# Reading a minibinder's interface with a bacterial GFA family protein

The target, a bacterial GFA family protein: MERGIRRRSGGEDMPGGHCLCGQLCFEARGAPRWVSYCHCASCRRHAASPVTCFVNFARDEVVFRGERTTFASSPEVTRSHCARCGTPIAYETAKRPQEIDLYLGAFDAPEAFEPQGHAFFEERIAWFDTRDELPRK

The starting design, an 87-residue minibinder: GKEYYDYSANEYRNIIRHLREAPKIAPEYSLEELEEEIKLTERFIKRLEKNLEYQEFKSEEHRKLAEEALKAAKKLLKLRKELKKAQ

Computed backbone of the complex, before any changes:
């Protein structure tokens, strides 16, 4: 699946979000690069969910405030969550060290971020189906 | 005002770790992916330079982590450009 770089101006230049308890928040100072479902088992475990969805930004455009706890789930992957309430917040990989994936569910206006595809589709839970025609990778 | 990142010491540690791990897995980039990574790394270096100039650091250790992050990003950029030349 192609990942496109999107350029945006106006009210969507500063999307933001927060954890359940509110102490960890983030804002992005640019447009998202892409949005995708992820079916991989590790992401499902981290979010305790049958599927996840990520909004990708350049790392230099994302600022966190509050206490973020990180977990190195492998030498190349860091997953993070709110230090107080545990809300999963982000995924980062050394494969793309200048990028960061933020969980869609943590955004203030998640409806603004329509997924463009499905990553790791082979790992999906078999009964889960979204009924869309998006690319499956 | 500031148009920069107030990275905490922990944020710098995470950044450094990823920048130091990246060369260990980079050899499988396509030419297009490598060119994109070079562009993003150059932009990130500019942001880290702005942090060193404008961020109000809480300790000397905090400042040193920002300096380490910049050094790691510059090293990665050099390696990526050398890899591009070899292709």

The site spans a short charged helix of the target (Arg59 to Glu61), neighbouring strands, and loops around Pro75 and Pro97. The binder faces it mainly with an N-terminal loop and its first two helices.

Nothing here has been assayed: all structures and effects on binding are a model's predictions. Each round makes substitutions in the parent, the best design so far.

## Round 1

Q: The binder's His18 hydrogen-bonds to target Thr78 and rests on Glu92, its Glu21 grazes Pro75 and Ala94, and its Thr41 hydrogen-bonds to Gln98. What follows from His18Phe, Glu21Arg and Thr41Tyr?

A: The modelled interface deteriorates sharply, with no reliable placement of the binder. Phenylalanine cannot make histidine's hydrogen bond, a possible cause, though the substitutions cannot be judged separately.

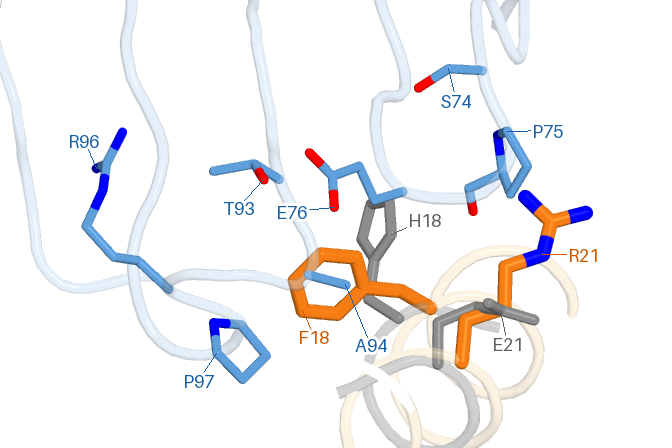
His18Phe and Glu21Arg, overlaid on the parent's pose near target Pro75, Glu76 and Ala94, with old side chains gray, new ones orange and target residues blue. These views use one predicted model apiece and draw its polar contacts as dashes; only those that persist from model to model count as bonds in the text.

## Round 2

Q: Ala22, in the binder's first helix, just brushes target Ala94 and Pro97. How does Ala22Leu fare?

A: The modelled interface deteriorates badly, and no dependable pose emerges. There is probably too little room against this loop for a larger side chain.

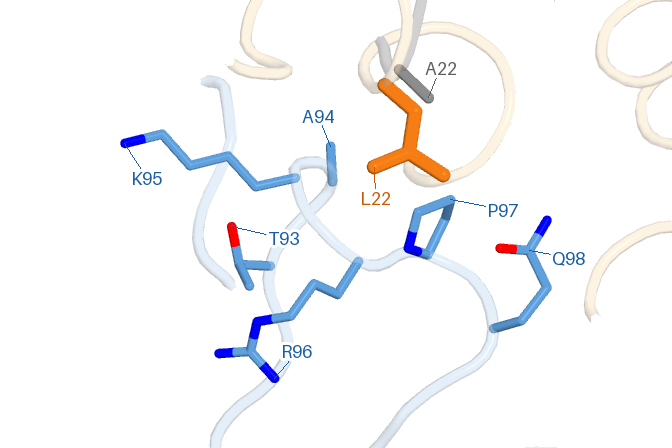
Ala22Leu, overlaid on the parent's pose beside target Ala94 and Pro97.

## Round 3

Q: Glu11, in the same helix, forms salt bridges with target Arg59 and Arg68. What does Glu11Thr do?

A: This alone makes the modelled interface deteriorate steeply, leaving the binding mode uncertain. The arginines likely need a negative partner, which threonine cannot supply.

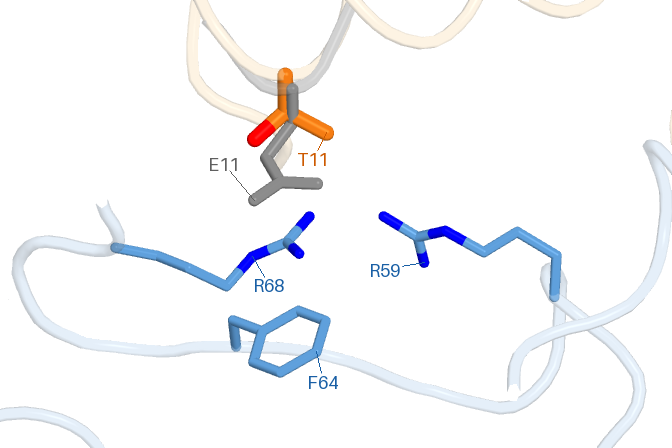
Glu11Thr, overlaid on the parent's pose near target Arg59 and Arg68.

## Round 4

Q: The binder's Tyr5 lies against target Asp60 and Val63, hydrogen-bonding to the Asp60 backbone. Its Leu40 covers Gln98 and Glu99, while Leu76, in the third helix, skims Pro97 and Gln98. What about Tyr5Leu, Leu40Ala and Leu76Asn?

A: The modelled interface deteriorates severely, without a credible pose. Each substitution gives up nonpolar surface, so lost packing may be responsible.

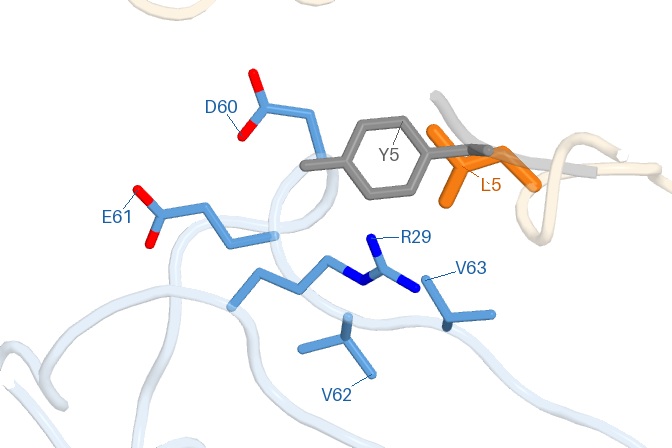
Tyr5Leu beside target Asp60 and Val63.

## Round 5

Q: Consider Tyr5Thr, Leu19Ile and Arg43Phe. In the parent, Tyr5 sits on target Asp60 and Val63, Leu19 leans on Pro97, and Arg43 pairs with Asp60 and Glu61. What happens?

A: We see the modelled interface deteriorate greatly, and the binder cannot be placed with confidence. Losing the ring at position 5 or the charge at 43 could each explain it.

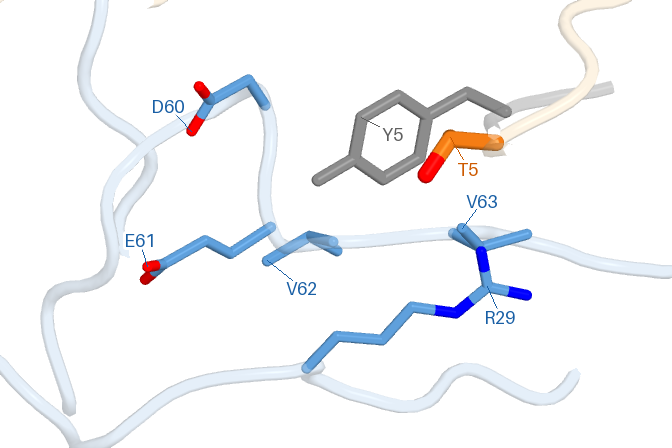
Tyr5Thr, overlaid on the parent's pose near target Asp60 and Val63.

## Round 6

Q: The binder's Tyr7 hardly reaches target Arg59 and Asp60, Glu11 pairs with Arg59 and Arg68, and Arg43 with Asp60 and Glu61. Where do Tyr7Trp, Glu11Asp and Arg43Lys lead?

A: The modelled interface improves, and this becomes the parent. Trp7 lies against Arg59 and Asp60, Asp11 retains the Arg68 bridge, and Lys43 both pairs with and nestles against Asp60 and Glu61. The binder's Asn14 moves its packing from Thr70 to Thr78. Adding contact while preserving charge plausibly helps, but the credit is shared.

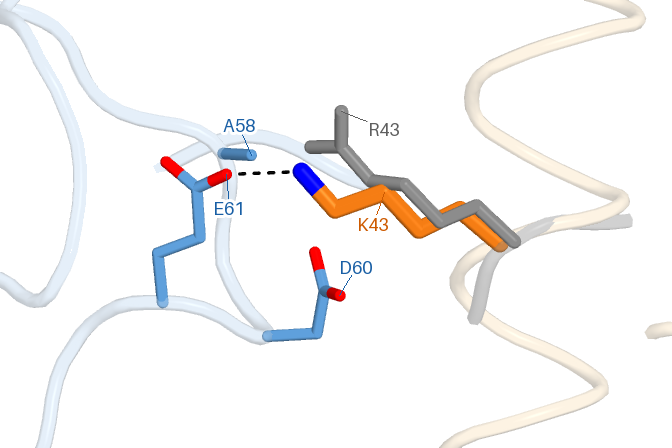
Arg43Lys beside target Asp60 and Glu61.

## Round 7

Q: The binder's Ile25 rests on target Glu76, Ala94 and Lys95, and its Phe44 on Arg59 and Gln98. What comes of Ile25Leu with Phe44Asn?

A: The modelled interface deteriorates markedly, and no trustworthy pose remains. Trading a broad ring for a small amide seems the harsher change, although leucine's different branching may also matter.

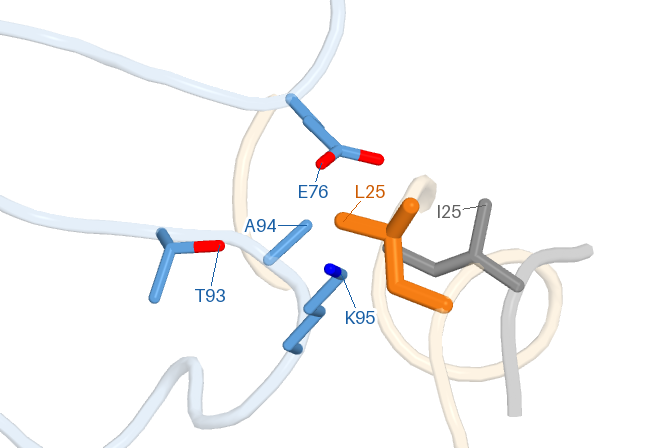
Ile25Leu, overlaid on the parent's pose near target Glu76, Ala94 and Lys95.

## Round 8

Q: The parent's Trp7 covers target Arg59 and Asp60, and its Glu21 contacts Pro75. What if we make Trp7Gln and Glu21Trp?

A: Together they make the modelled interface deteriorate heavily. Gln7 hydrogen-bonds to Arg59, while Trp21 still meets only Pro75. The hydrogen bond may be poor compensation for the ring's packing.

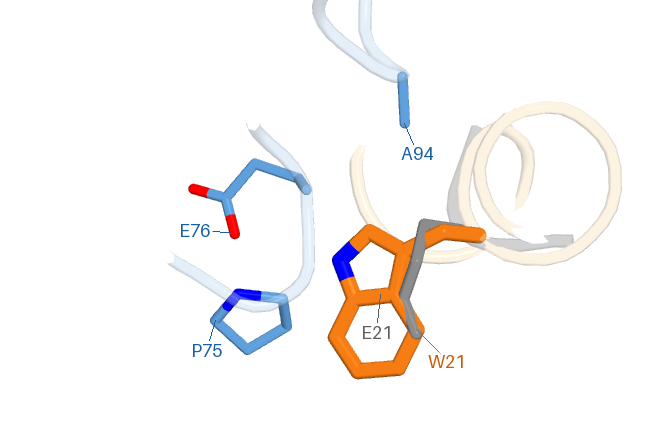
Glu21Trp near target Pro75, Glu76 and Ala94.

## Round 9

Q: On the binder, Asp11 pairs with target Arg68, Glu37 sits near the like-charged Glu99, and Lys43 engages Asp60 and Glu61. How do Asp11Asn, Glu37Gln and Lys43Arg play out?

A: The modelled interface deteriorates by a wide margin, and the pose shifts. Gln37 hydrogen-bonds to Glu99 and Arg43 keeps the salt bridges, but Asn11 scarcely meets the arginines and the binder's Tyr5 loses its packing. Neutralizing position 11 is a reasonable suspect, given round 3.

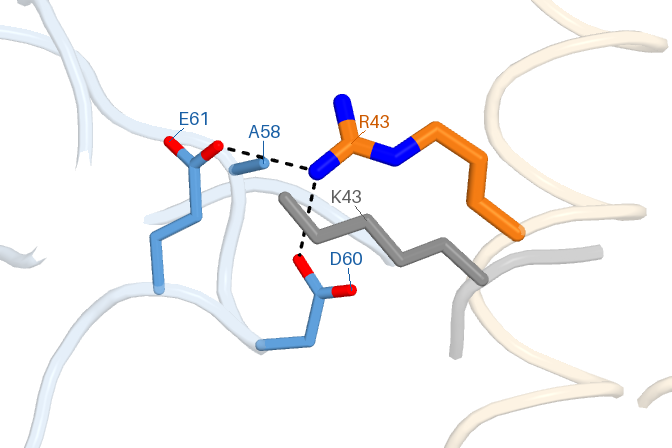
Lys43Arg beside target Asp60 and Glu61.

## Round 10

Q: The binder's Ala22 touches target Pro97, Glu36 bridges to Arg33, and Leu40 covers Gln98 and Glu99. What results from Ala22Lys, Glu36Arg and Leu40Ile?

A: The modelled interface deteriorates drastically as the binder adopts another pose. Lys22 binds the Arg131 backbone and Glu133, Ile40 meets Arg131, and Arg36 finds no stable partner. Crowding at position 22 and repulsion from Arg33 may disfavor the original placement.

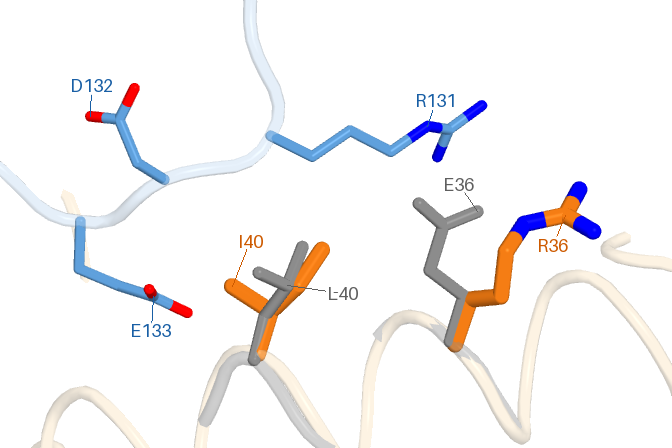
Leu40Ile and Glu36Arg near target Arg131 to Glu133, with the old binder overlaid on the new pose.

## Round 11

Q: The binder's Tyr5 hydrogen-bonds to the target's Asp60 backbone and lies on Asp60, Glu61 and Val63. What is the effect of Tyr5Phe, which removes the hydroxyl?

A: The modelled interface improves, giving a new parent. Phe5 forgoes the hydrogen bond but extends its packing to Arg29 and Val62. The ring seems to be what counts, perhaps settling better without its hydroxyl; this also fits the leucine and threonine variants.

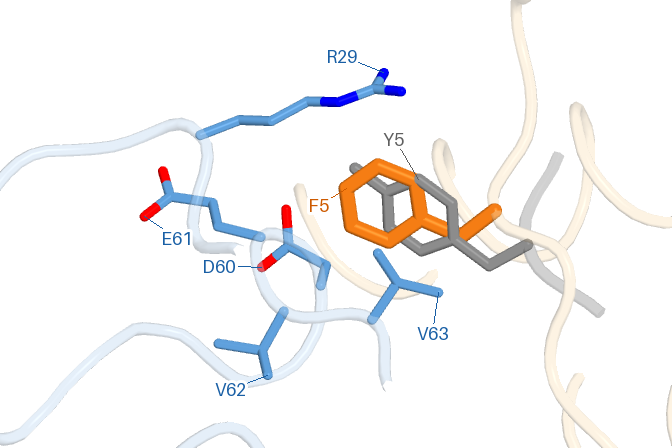
Tyr5Phe amid target Arg29 and Asp60 to Val63.

## Round 12

Q: The binder's Asn10 hydrogen-bonds to target Thr70. Its His18 hydrogen-bonds to Thr78 and contacts Glu92, Ala94 and Pro97. What do Asn10Phe and His18Ser bring?

A: With this pair, the modelled interface deteriorates substantially. Phe10 lies on Arg68 and Thr70, but Ser18 only grazes Ala94 and Pro97. Taken with round 1, this suggests that position 18 needs both bulk and hydrogen bonding, though neither round isolates it.

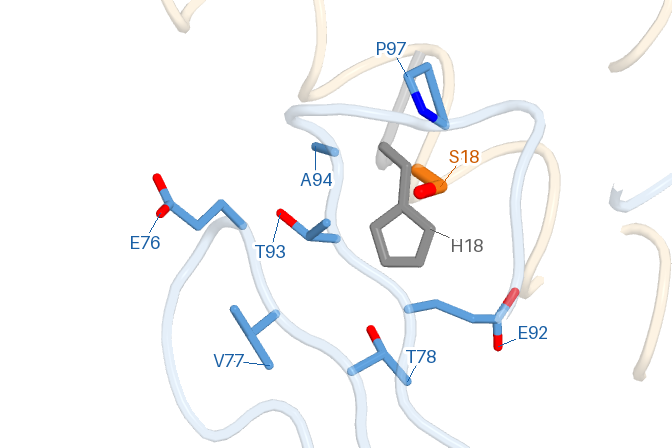
His18Ser near target Thr78, Glu92, Ala94 and Pro97.

## Round 13

Q: Lys2, near the binder's N terminus, makes only slight contact with target Arg29. What does Lys2His change?

A: The modelled interface deteriorates strongly. The pose shifts, His2 brushes Ala112, and the binder's Arg17, His18 and Ile25 each lose contact with part of the target. Lysine's slight contact does not explain so large an effect.

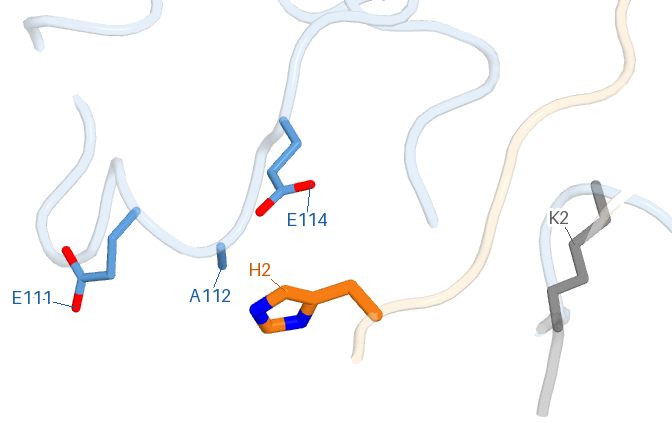
Lys2His near target Glu111, Ala112 and Glu114, with the old binder overlaid on the new pose.

## Round 14

Q: The parent's Glu37 lies near target Glu99, Lys43 pairs with Asp60 and Glu61, and Leu76 skims Pro97 and Gln98. How do Glu37Arg, Lys43Arg and Leu76Gln turn out?

A: The modelled interface deteriorates sharply, leaving no convincing pose. Arginine at 37 might suit Glu99, but the target's Arg96 is also nearby and could repel it. The other substitutions may contribute.

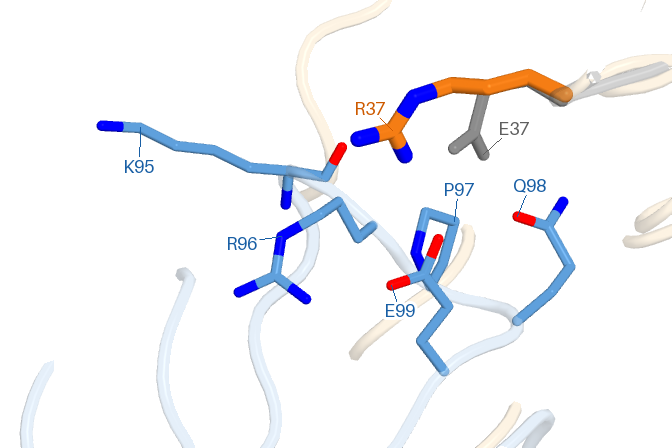
Glu37Arg, overlaid on the parent's pose near target Arg96 and Glu99.

## Round 15

Q: The binder's Trp7 rests on target Arg59 and Asp60 and hydrogen-bonds to the Val62 backbone. What follows from Trp7Arg?

A: On this change alone, the modelled interface deteriorates greatly. Arg7 brings positive charge close to Arg59, and the binder's Phe5, Leu19 and Lys43 all shed contacts. Repulsion and the missing ring probably act together.

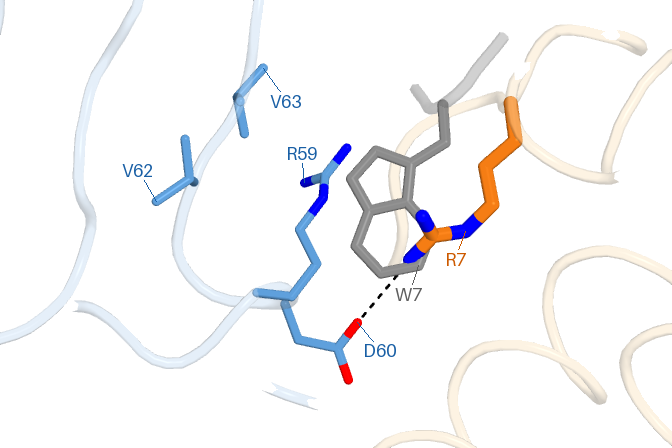
Trp7Arg beside target Arg59, Asp60 and Val62.

## Round 16

Q: Arg47, in the binder's second helix, lies against target Asp60 and hydrogen-bonds to its backbone, while Leu76 skims Pro97 and Gln98. What about Arg47Phe with Leu76Val?

A: The modelled interface improves, and both substitutions are kept. Phe47 rests on Asp60, and Val76 just brushes Gln98. Elsewhere, the binder's Asn14 gains hydrogen bonds to Thr78 and Glu92, and His18 to the Glu76 backbone, while Trp7 and Asn10 lose some contacts. A subtle reseating may explain the gain, which belongs to the pair.

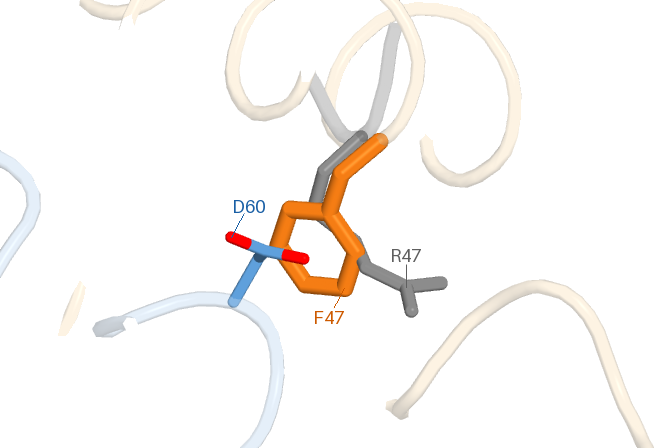
Arg47Phe beside target Asp60.

## The resulting design

The best design carries Tyr5Phe, Tyr7Trp, Glu11Asp, Arg43Lys, Arg47Phe and Leu76Val: GKEYFDWSANDYRNIIRHLREAPKIAPEYSLEELEEEIKLTEKFIKFLEKNLEYQEFKSEEHRKLAEEALKAAKKVLKLRKELKKAQ

Its modelled interface is confidently placed and far better than the starting one.

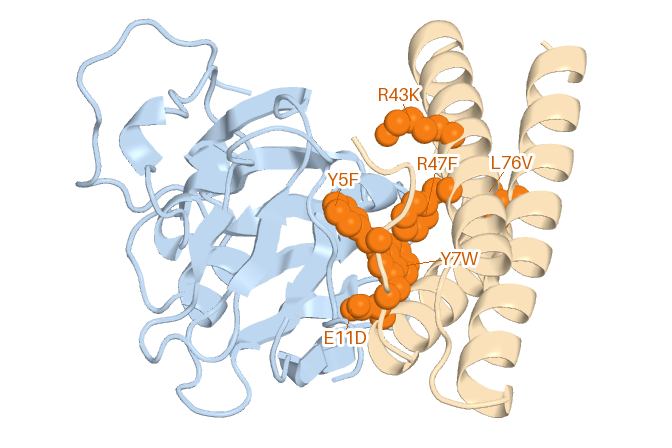
The whole final complex, with the target pale blue, the binder pale orange and side chains that differ from the start as orange spheres.

## What this target wants

Around the target's charged helix, the predictions favor aromatic rings at binder positions 5, 7, 44 and 47, an acid at 11 for Arg59 and Arg68, and lysine at 43 for Asp60 and Glu61.

Along the strands and loops, the favored design uses the binder's Asn14, Arg17 and His18 to hydrogen-bond with target Thr78, and Leu19, Ile25 and Leu40 for packing. Its Thr41 bonds to Gln98, while its Glu33, Glu36 and Glu37 pair with target Arg96 or Arg33.

Single substitutions argue against enlarging the binder's Ala22, neutralizing position 11, placing positive charge at 7, or putting histidine at 2. Most other preferences rest on combined changes and are less certain.